The target was a type II toxin-antitoxin system RelE/ParE family toxin from an Acidobacteriota bacterium.

Target sequence: MSYSLVYLPGAVRDLRKLPEDVAERARRGLERLARDPELGNRLAELLAGFWSYRVGDYRIMYQLRRRELLVLVVMIGHRRAIYERARGPRVSQANLSGSHARPSSPGGAM

Starting nanobody, numbered sequentially rather than by an antibody scheme: QVQLVESGGGLVQAGGSLRLSCAASGSISNYLAMGWYRQAPGKQRELVAAITIVGSIKYADSVKGRFTLSRDNAKNTVYLQMNSLKPEDTAVYYCNVGFEDNYWGQGTQVTVSS

Structure prediction before any mutation:
Amino acid sequence: MSYSLVYLPGAVRDLRKLPEDVAERARRGLERLARDPELGNRLAELLAGFWSYRVGDYRIMYQLRRRELLVLVVMIGHRRAIYERARGPRVSQANLSGSHARPSSPGGAM
Amino acid sequence: QVQLVESGGGLVQAGGSLRLSCAASGSISNYLAMGWYRQAPGKQRELVAAITIVGSIKYADSVKGRFTLSRDNAKNTVYLQMNSLKPEDTAVYYCNVGFEDNYWGQGTQVTVSS
């Protein structure tokens, strides 16, 4: 059964900003997601209800609305930019040295 | 870089109000979700309130009707208005933002005295 792709305006802008080779791969990935939306990874906790699909160093972020047969694409972003933005001293895992209990987080600051 | 600056915590008497703020470097529209968690001593961290990129808002049952989450896109800031505070609201409150991974603030103490 094939799902319809719907895009938030920000996701359309994200797609237009991709390098040409990445944009082509992303469009192919989106076609695969329309046929099999569970190819991505389900996110948890604060991000529960969202999915992530890998396209090289980029991620397609989406919601899967099964009853409506929709894949709602909410964002497309570069993994490296996210990691660089996450390196500030505000990360809870830096607090393990005597301040606060914190959740597990992936590899921390990379 | 994502840098979260939390403010607005402090000591307040029961029945009082506080407003927490969390300023994120970069656009709030670049995150899938943003919210607040809290952790009291000896207890597990719990979600207080969250808002997602699609506009949905969730509150913990224990704060529903008393706390209001809002955001100000012009200031890249998310607020938690906490009214009718009770001693059981005493905790460290953490700002949390997420894209694929979650990013946490350093926490701000809220203490509600009888």

All structures and changes in binding were computed predictions, not laboratory measurements.

## Leu32Val, Phe99Asn and Glu100Gln

With Leu32Val in CDR1 and Phe99Asn and Glu100Gln in CDR3, predicted affinity rose greatly, and this mutant became the parent sequence. In a shifted pose, Val32 kept leucine's contacts with target Leu47, Phe50 and Met61 and added Met75. Asn99 gave up most of phenylalanine's packing. Gln100 traded a salt bridge to target Arg59 and a hydrogen bond to Ser52 for a hydrogen bond to the Gly77 backbone. No single mutation could be credited.

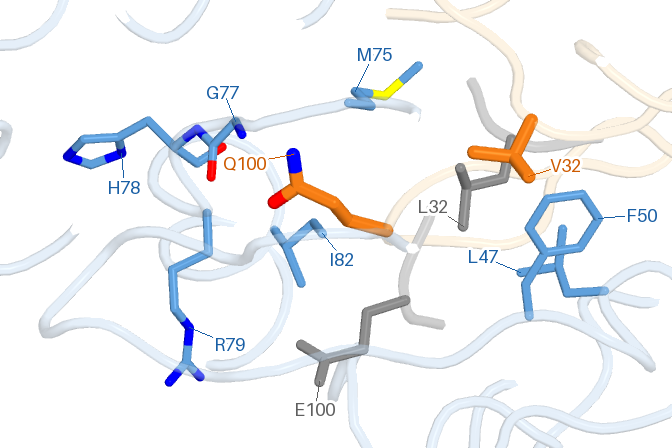
Glu100Gln and Leu32Val, with old side chains in gray, new ones in orange, and target residues including Leu47, Phe50, Met75 and Gly77 in blue. Here and below, any dashes link polar atoms that lie close in one sampled model; the text follows the consensus of the predictions, so the two can differ.

## Gly35Arg

The Gly35Arg mutant, modelled with the target, appeared to be a much weaker binder. Gly35 in CDR1 had only grazed target Leu46, whereas arginine hydrogen-bonded to the backbone of target Ala86 and Arg87 in a different pose. The original arrangement probably had no room for it.

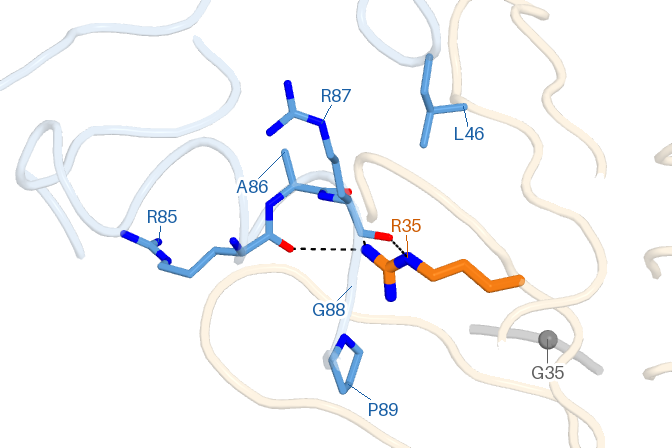
Gly35Arg with target Leu46 and Arg85 through Pro89.

## Ser29Val

The binder bearing Ser29Val in CDR1 was predicted to engage the target far less tightly than the parent sequence. Serine had made only marginal contact with target Met75, and the mutant could not be placed reliably. The contacts did not explain so large a loss.

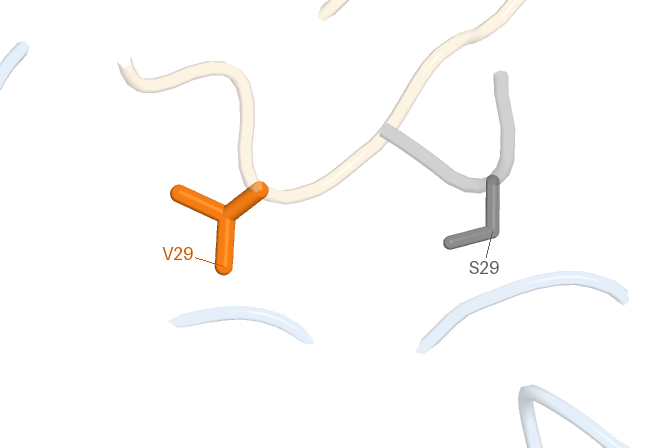
Ser29Val laid onto the parent pose, with no target residue near enough to draw.

## Ile53Val

Set against the parent sequence, the Ile53Val mutant showed better predicted binding and was carried forward. Both side chains at this CDR2 position rested against target Leu8, Phe50 and Val74. The pose shifted, however: binder Asn30 gained a hydrogen bond to target Asp14 and contact with Met75, while binder Tyr37 met target Glu45. The smaller valine may have let these other residues settle closer.

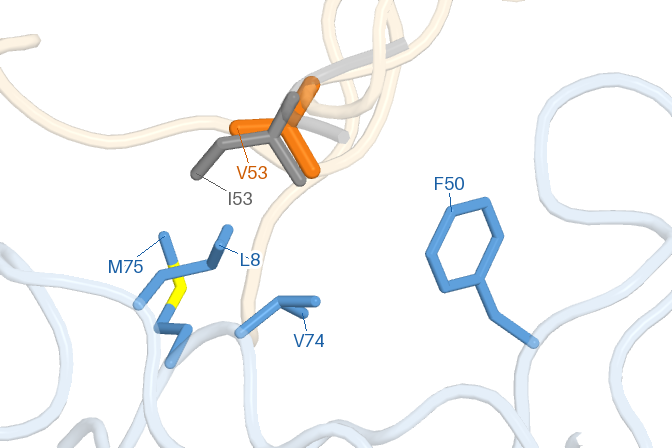
Ile53Val with target Leu8, Phe50, Val74 and Met75.

## Asn30Phe

With Asn30Phe in CDR1, affinity was expected to fall sharply. Asparagine had hydrogen-bonded to target Asp14 and lain against Met75, and the mutant gave no dependable complex. A phenyl ring cannot make that hydrogen bond and may also have been too bulky.

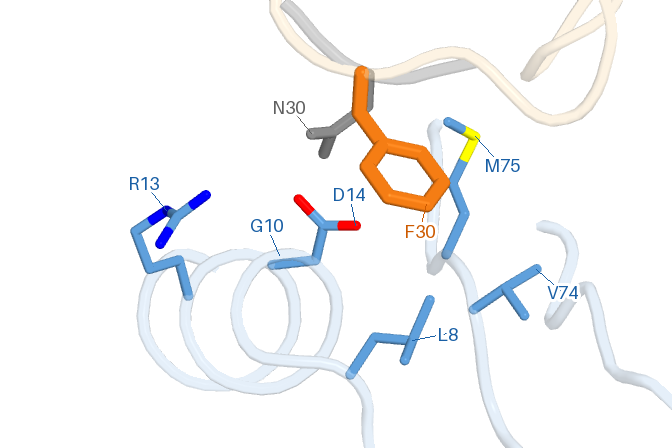
Asn30Phe laid onto the parent pose, near target Arg13, Asp14 and Met75.

## Ala33Leu, Gly35Tyr and Thr52Ile

Modelled with the target, the mutant combining Ala33Leu, Gly35Tyr and Thr52Ile seemed a far weaker binder. In the parent sequence, CDR1 residues Ala33 and Gly35 had sat by target Leu46, and CDR2 residue Thr52 against target Phe50. The mutant's placement was uncertain. All three mutations added bulk, which suggested crowding, but their effects could not be separated.

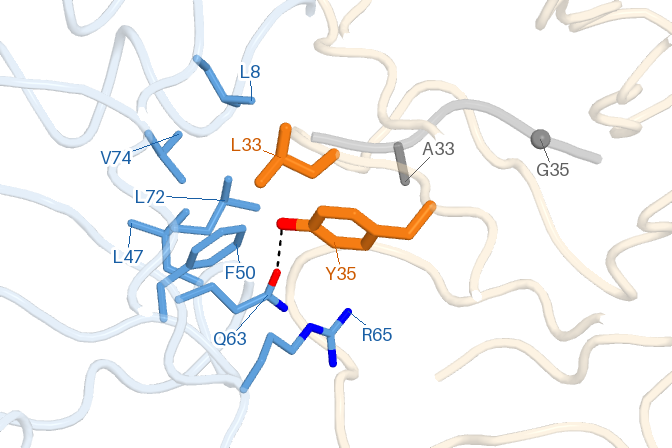
Ala33Leu and Gly35Tyr with target residues including Leu47, Phe50 and Val74.

## Val53Gln

The binder carrying Val53Gln was predicted to hold the target much less tightly than the parent sequence. Valine had covered target Leu8, Phe50 and Val74, and no convincing pose emerged with glutamine. A polar amide probably suited this hydrophobic patch less than either valine or isoleucine.

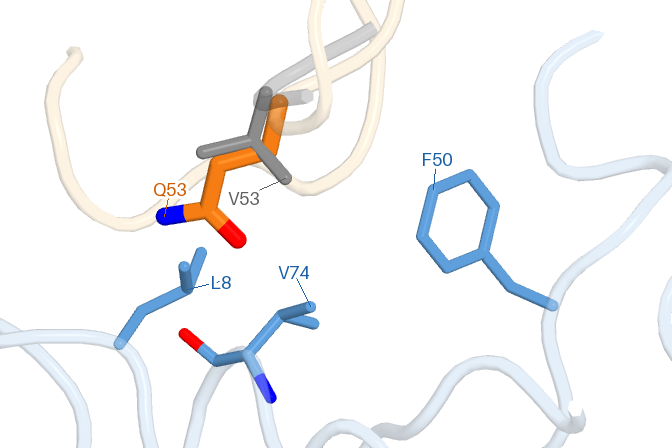
Val53Gln laid onto the parent pose, beside target Leu8, Phe50 and Val74.

## Asp101Glu

Compared with the parent sequence, the Asp101Glu mutant was far inferior in computed binding. Asp101 in CDR3 had formed both a salt bridge and a backbone hydrogen bond with target Arg80. Glutamate still touched Arg80 but made neither, and lay near the like charge of target Glu84. As the pose shifted, binder Asn30 and Tyr37 lost their hydrogen bonds to target Asp14 and Glu45, respectively. Side-chain length apparently mattered even with the charge preserved.

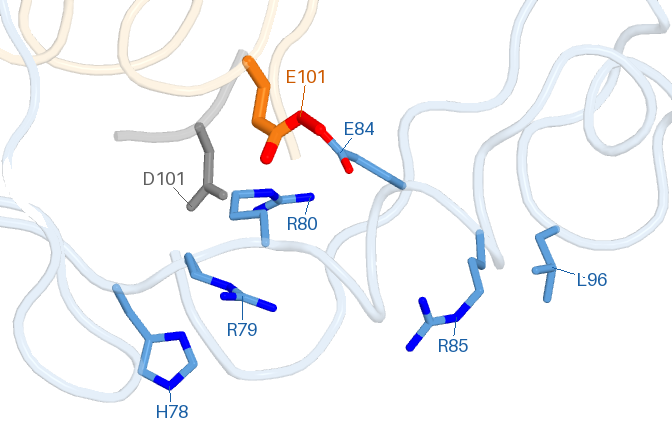
Asp101Glu with target residues including Arg80, Glu84 and Arg85.

## Ala33Ser, Lys58Glu and Asp101Glu

With Ala33Ser, Lys58Glu and Asp101Glu together, predicted affinity dropped steeply. The original residues had contacted target Leu46, the Glu45 backbone and Arg80, respectively, and the mutant had no trustworthy pose. Asp101Glu had been very costly alone, so the effects of the other two mutations remained unknown.

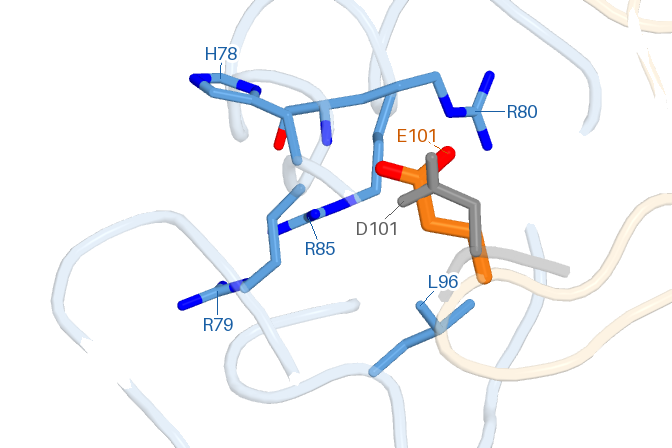
Asp101Glu laid onto the parent pose, near target His78, Arg80 and Arg85.

## Val32Gly

The Val32Gly mutant looked a much weaker binder when modelled. Valine had nestled among target Leu47, Phe50, Met61, Val74 and Met75, and without it the binder found no well-defined position. Glycine probably left this hydrophobic surface uncovered and may have loosened CDR1.

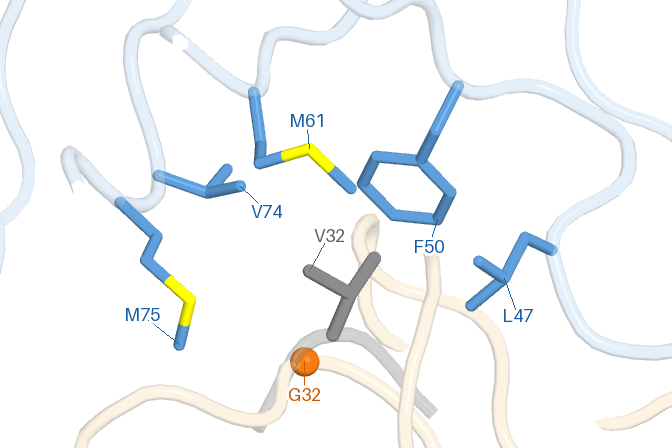
Val32Gly laid onto the parent pose, with target Leu47, Phe50, Met61, Val74 and Met75.

## Asp101Tyr

The binder bearing Asp101Tyr was expected to engage the target less tightly than the parent sequence. Tyrosine stayed against target Arg80 but lost the salt bridge and hydrogen bond to it. In a shifted pose it hydrogen-bonded to the target His78 backbone, while binder Gln100 lost its own bond there and gained contact with target Met75. The penalty was milder than with glutamate, perhaps because a neutral ring avoided repulsion from target Glu84.

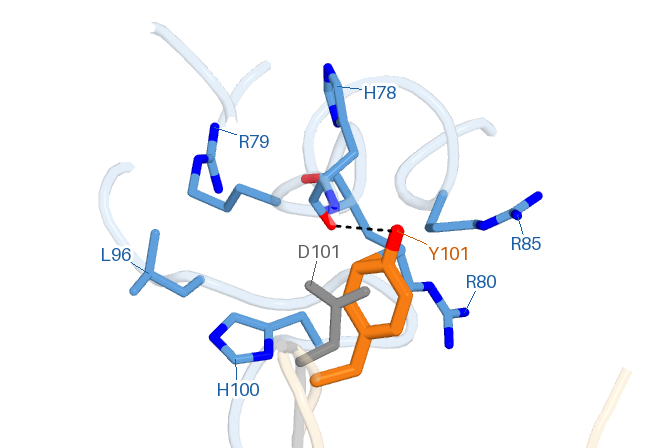
Asp101Tyr with target residues including His78, Arg80 and Arg85.

## Met34Glu

Against the parent sequence, the Met34Glu mutant had far poorer predicted binding. Met34 in CDR1 had only brushed target Leu46, and the mutant complex was unreliable, so contacts offered little explanation. This position usually faces into a nanobody's core, where a charge could disturb the fold.

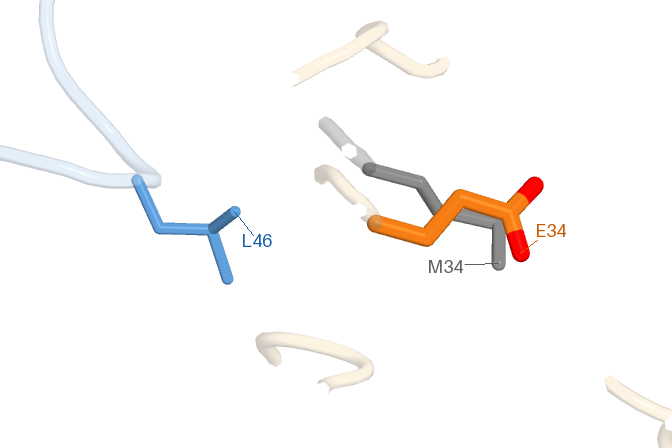
Met34Glu with target Leu46.

## Asn30Val

With Asn30Val, computed affinity decreased greatly, and no clear binding mode remained. Like phenylalanine, valine could not replace asparagine's hydrogen bond to target Asp14. That a small and a large hydrophobic residue both fared badly pointed to a need for asparagine's polar group, beyond any limit on size.

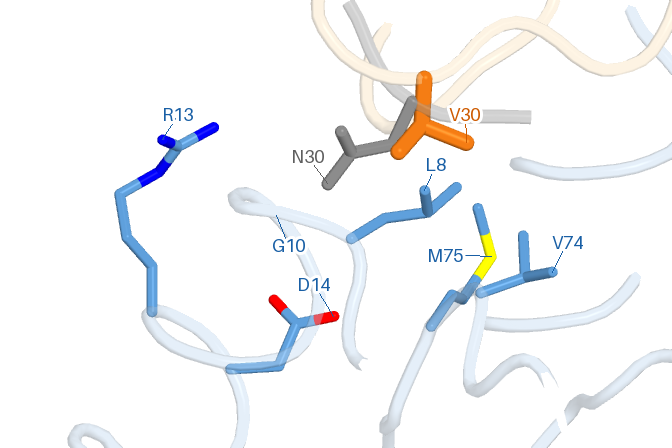
Asn30Val with target residues including Arg13, Asp14 and Met75.

## Val32Leu, Met34Ser and Asp101Glu

The mutant with Val32Leu, Met34Ser and Asp101Glu appeared far weaker in the modelled complex. Leu32 kept valine's partners and Ser34 remained at the fringe of target Leu46, but Glu101 lost aspartate's bonds to target Arg80. The pose moved, separating binder Asn30 from target Asp14 and Met75, and binder Asn96 from target Leu46, although binder Gln100 gained a hydrogen bond to target Ser52. Asp101Glu alone might have accounted for the decline.

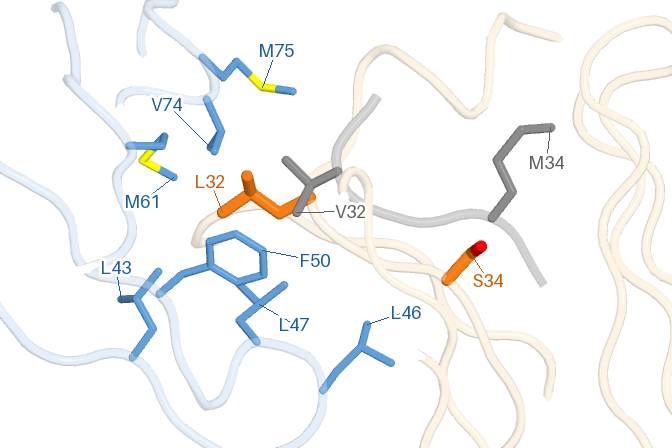
Val32Leu and Met34Ser with target residues including Leu46, Leu47, Phe50 and Met61.

## Asn96Gly, Gly98Arg and Asp101Ile

The binder carrying Asn96Gly, Gly98Arg and Asp101Ile in CDR3 was predicted to bind far less tightly than the parent sequence. Asn96 had leaned on target Leu46, Gly98 had skimmed target Leu46 and Leu47, and Asp101 had paired with target Arg80. The mutant could not be positioned with confidence. Lost packing, a bulky charge beside the leucines and the missing salt bridge could each have contributed.

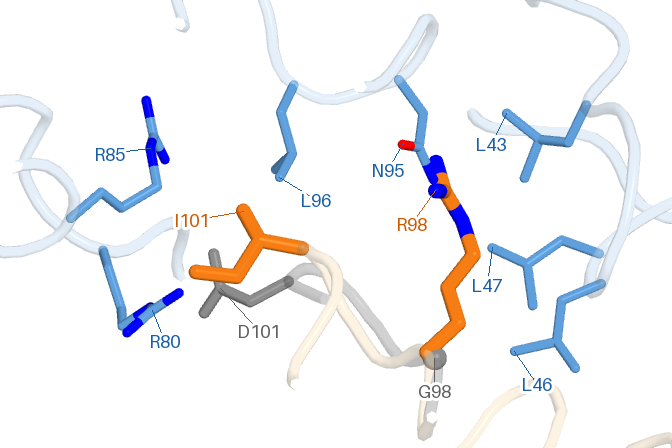
Asp101Ile and Gly98Arg laid onto the parent pose, near target Leu46, Leu47, Arg80 and Arg85.

## Lys58Arg

Set beside the parent sequence, the Lys58Arg mutant had superior predicted binding and was kept. Lysine at this CDR2 position had hydrogen-bonded to the backbone of target Glu45. Arginine reached the backbones of both Glu45 and Leu46, probably because its broad guanidinium group can donate hydrogen bonds to neighbouring carbonyls. Binder Gln100 also gained packing against target His78.

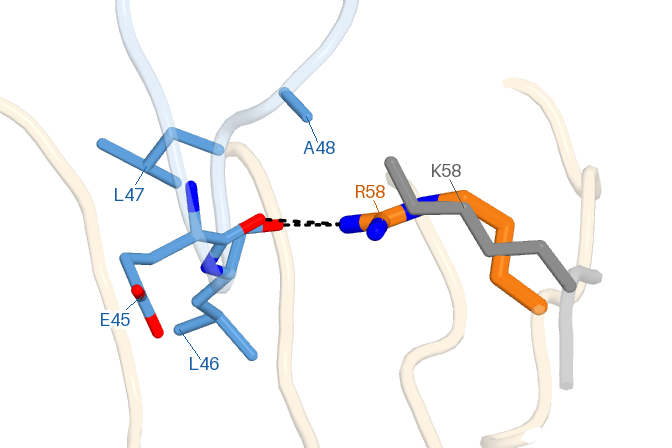
Lys58Arg with target Glu45, Leu46, Leu47 and Ala48.

## The resulting design

The best design carried Leu32Val, Ile53Val, Lys58Arg, Phe99Asn and Glu100Gln. It was predicted to bind far better than the starting nanobody, with a confidently modelled interface.

Final sequence: QVQLVESGGGLVQAGGSLRLSCAASGSISNYVAMGWYRQAPGKQRELVAAITVVGSIRYADSVKGRFTLSRDNAKNTVYLQMNSLKPEDTAVYYCNVGNQDNYWGQGTQVTVSS

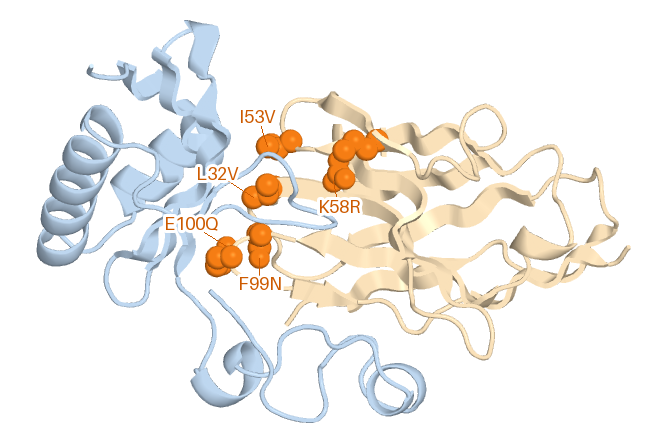
The whole final complex, with the target in pale blue, the binder in pale orange and side chains that differ from the start as orange spheres.

The predictions favored compact hydrophobic side chains against the target's nonpolar face: binder Val32 on target Leu47, Phe50, Met61 and Met75, and binder Val53 on target Leu8, Phe50 and Val74. Binder Ala33 and Asn96 added packing on target Leu46, and binder Thr52 on target Phe50, though none of these three was varied alone.

Around that face, they favored polar groups with the appropriate reach. Binder Asn30 hydrogen-bonded to target Asp14, binder Arg58 and Tyr37 held the target's Glu45–Leu46 loop, and binder Gln100 bonded to the target His78 backbone. The short, acidic Asp101 of the binder formed salt bridges with target Arg80 and Arg85.

The predictions argued against glycine at binder position 32, glutamine at 53, hydrophobic residues at 30, bulk at 35, and every replacement tried for Asp101, even glutamate. They also favored leaving binder Ser29 and Met34 alone, although both scarcely met the target.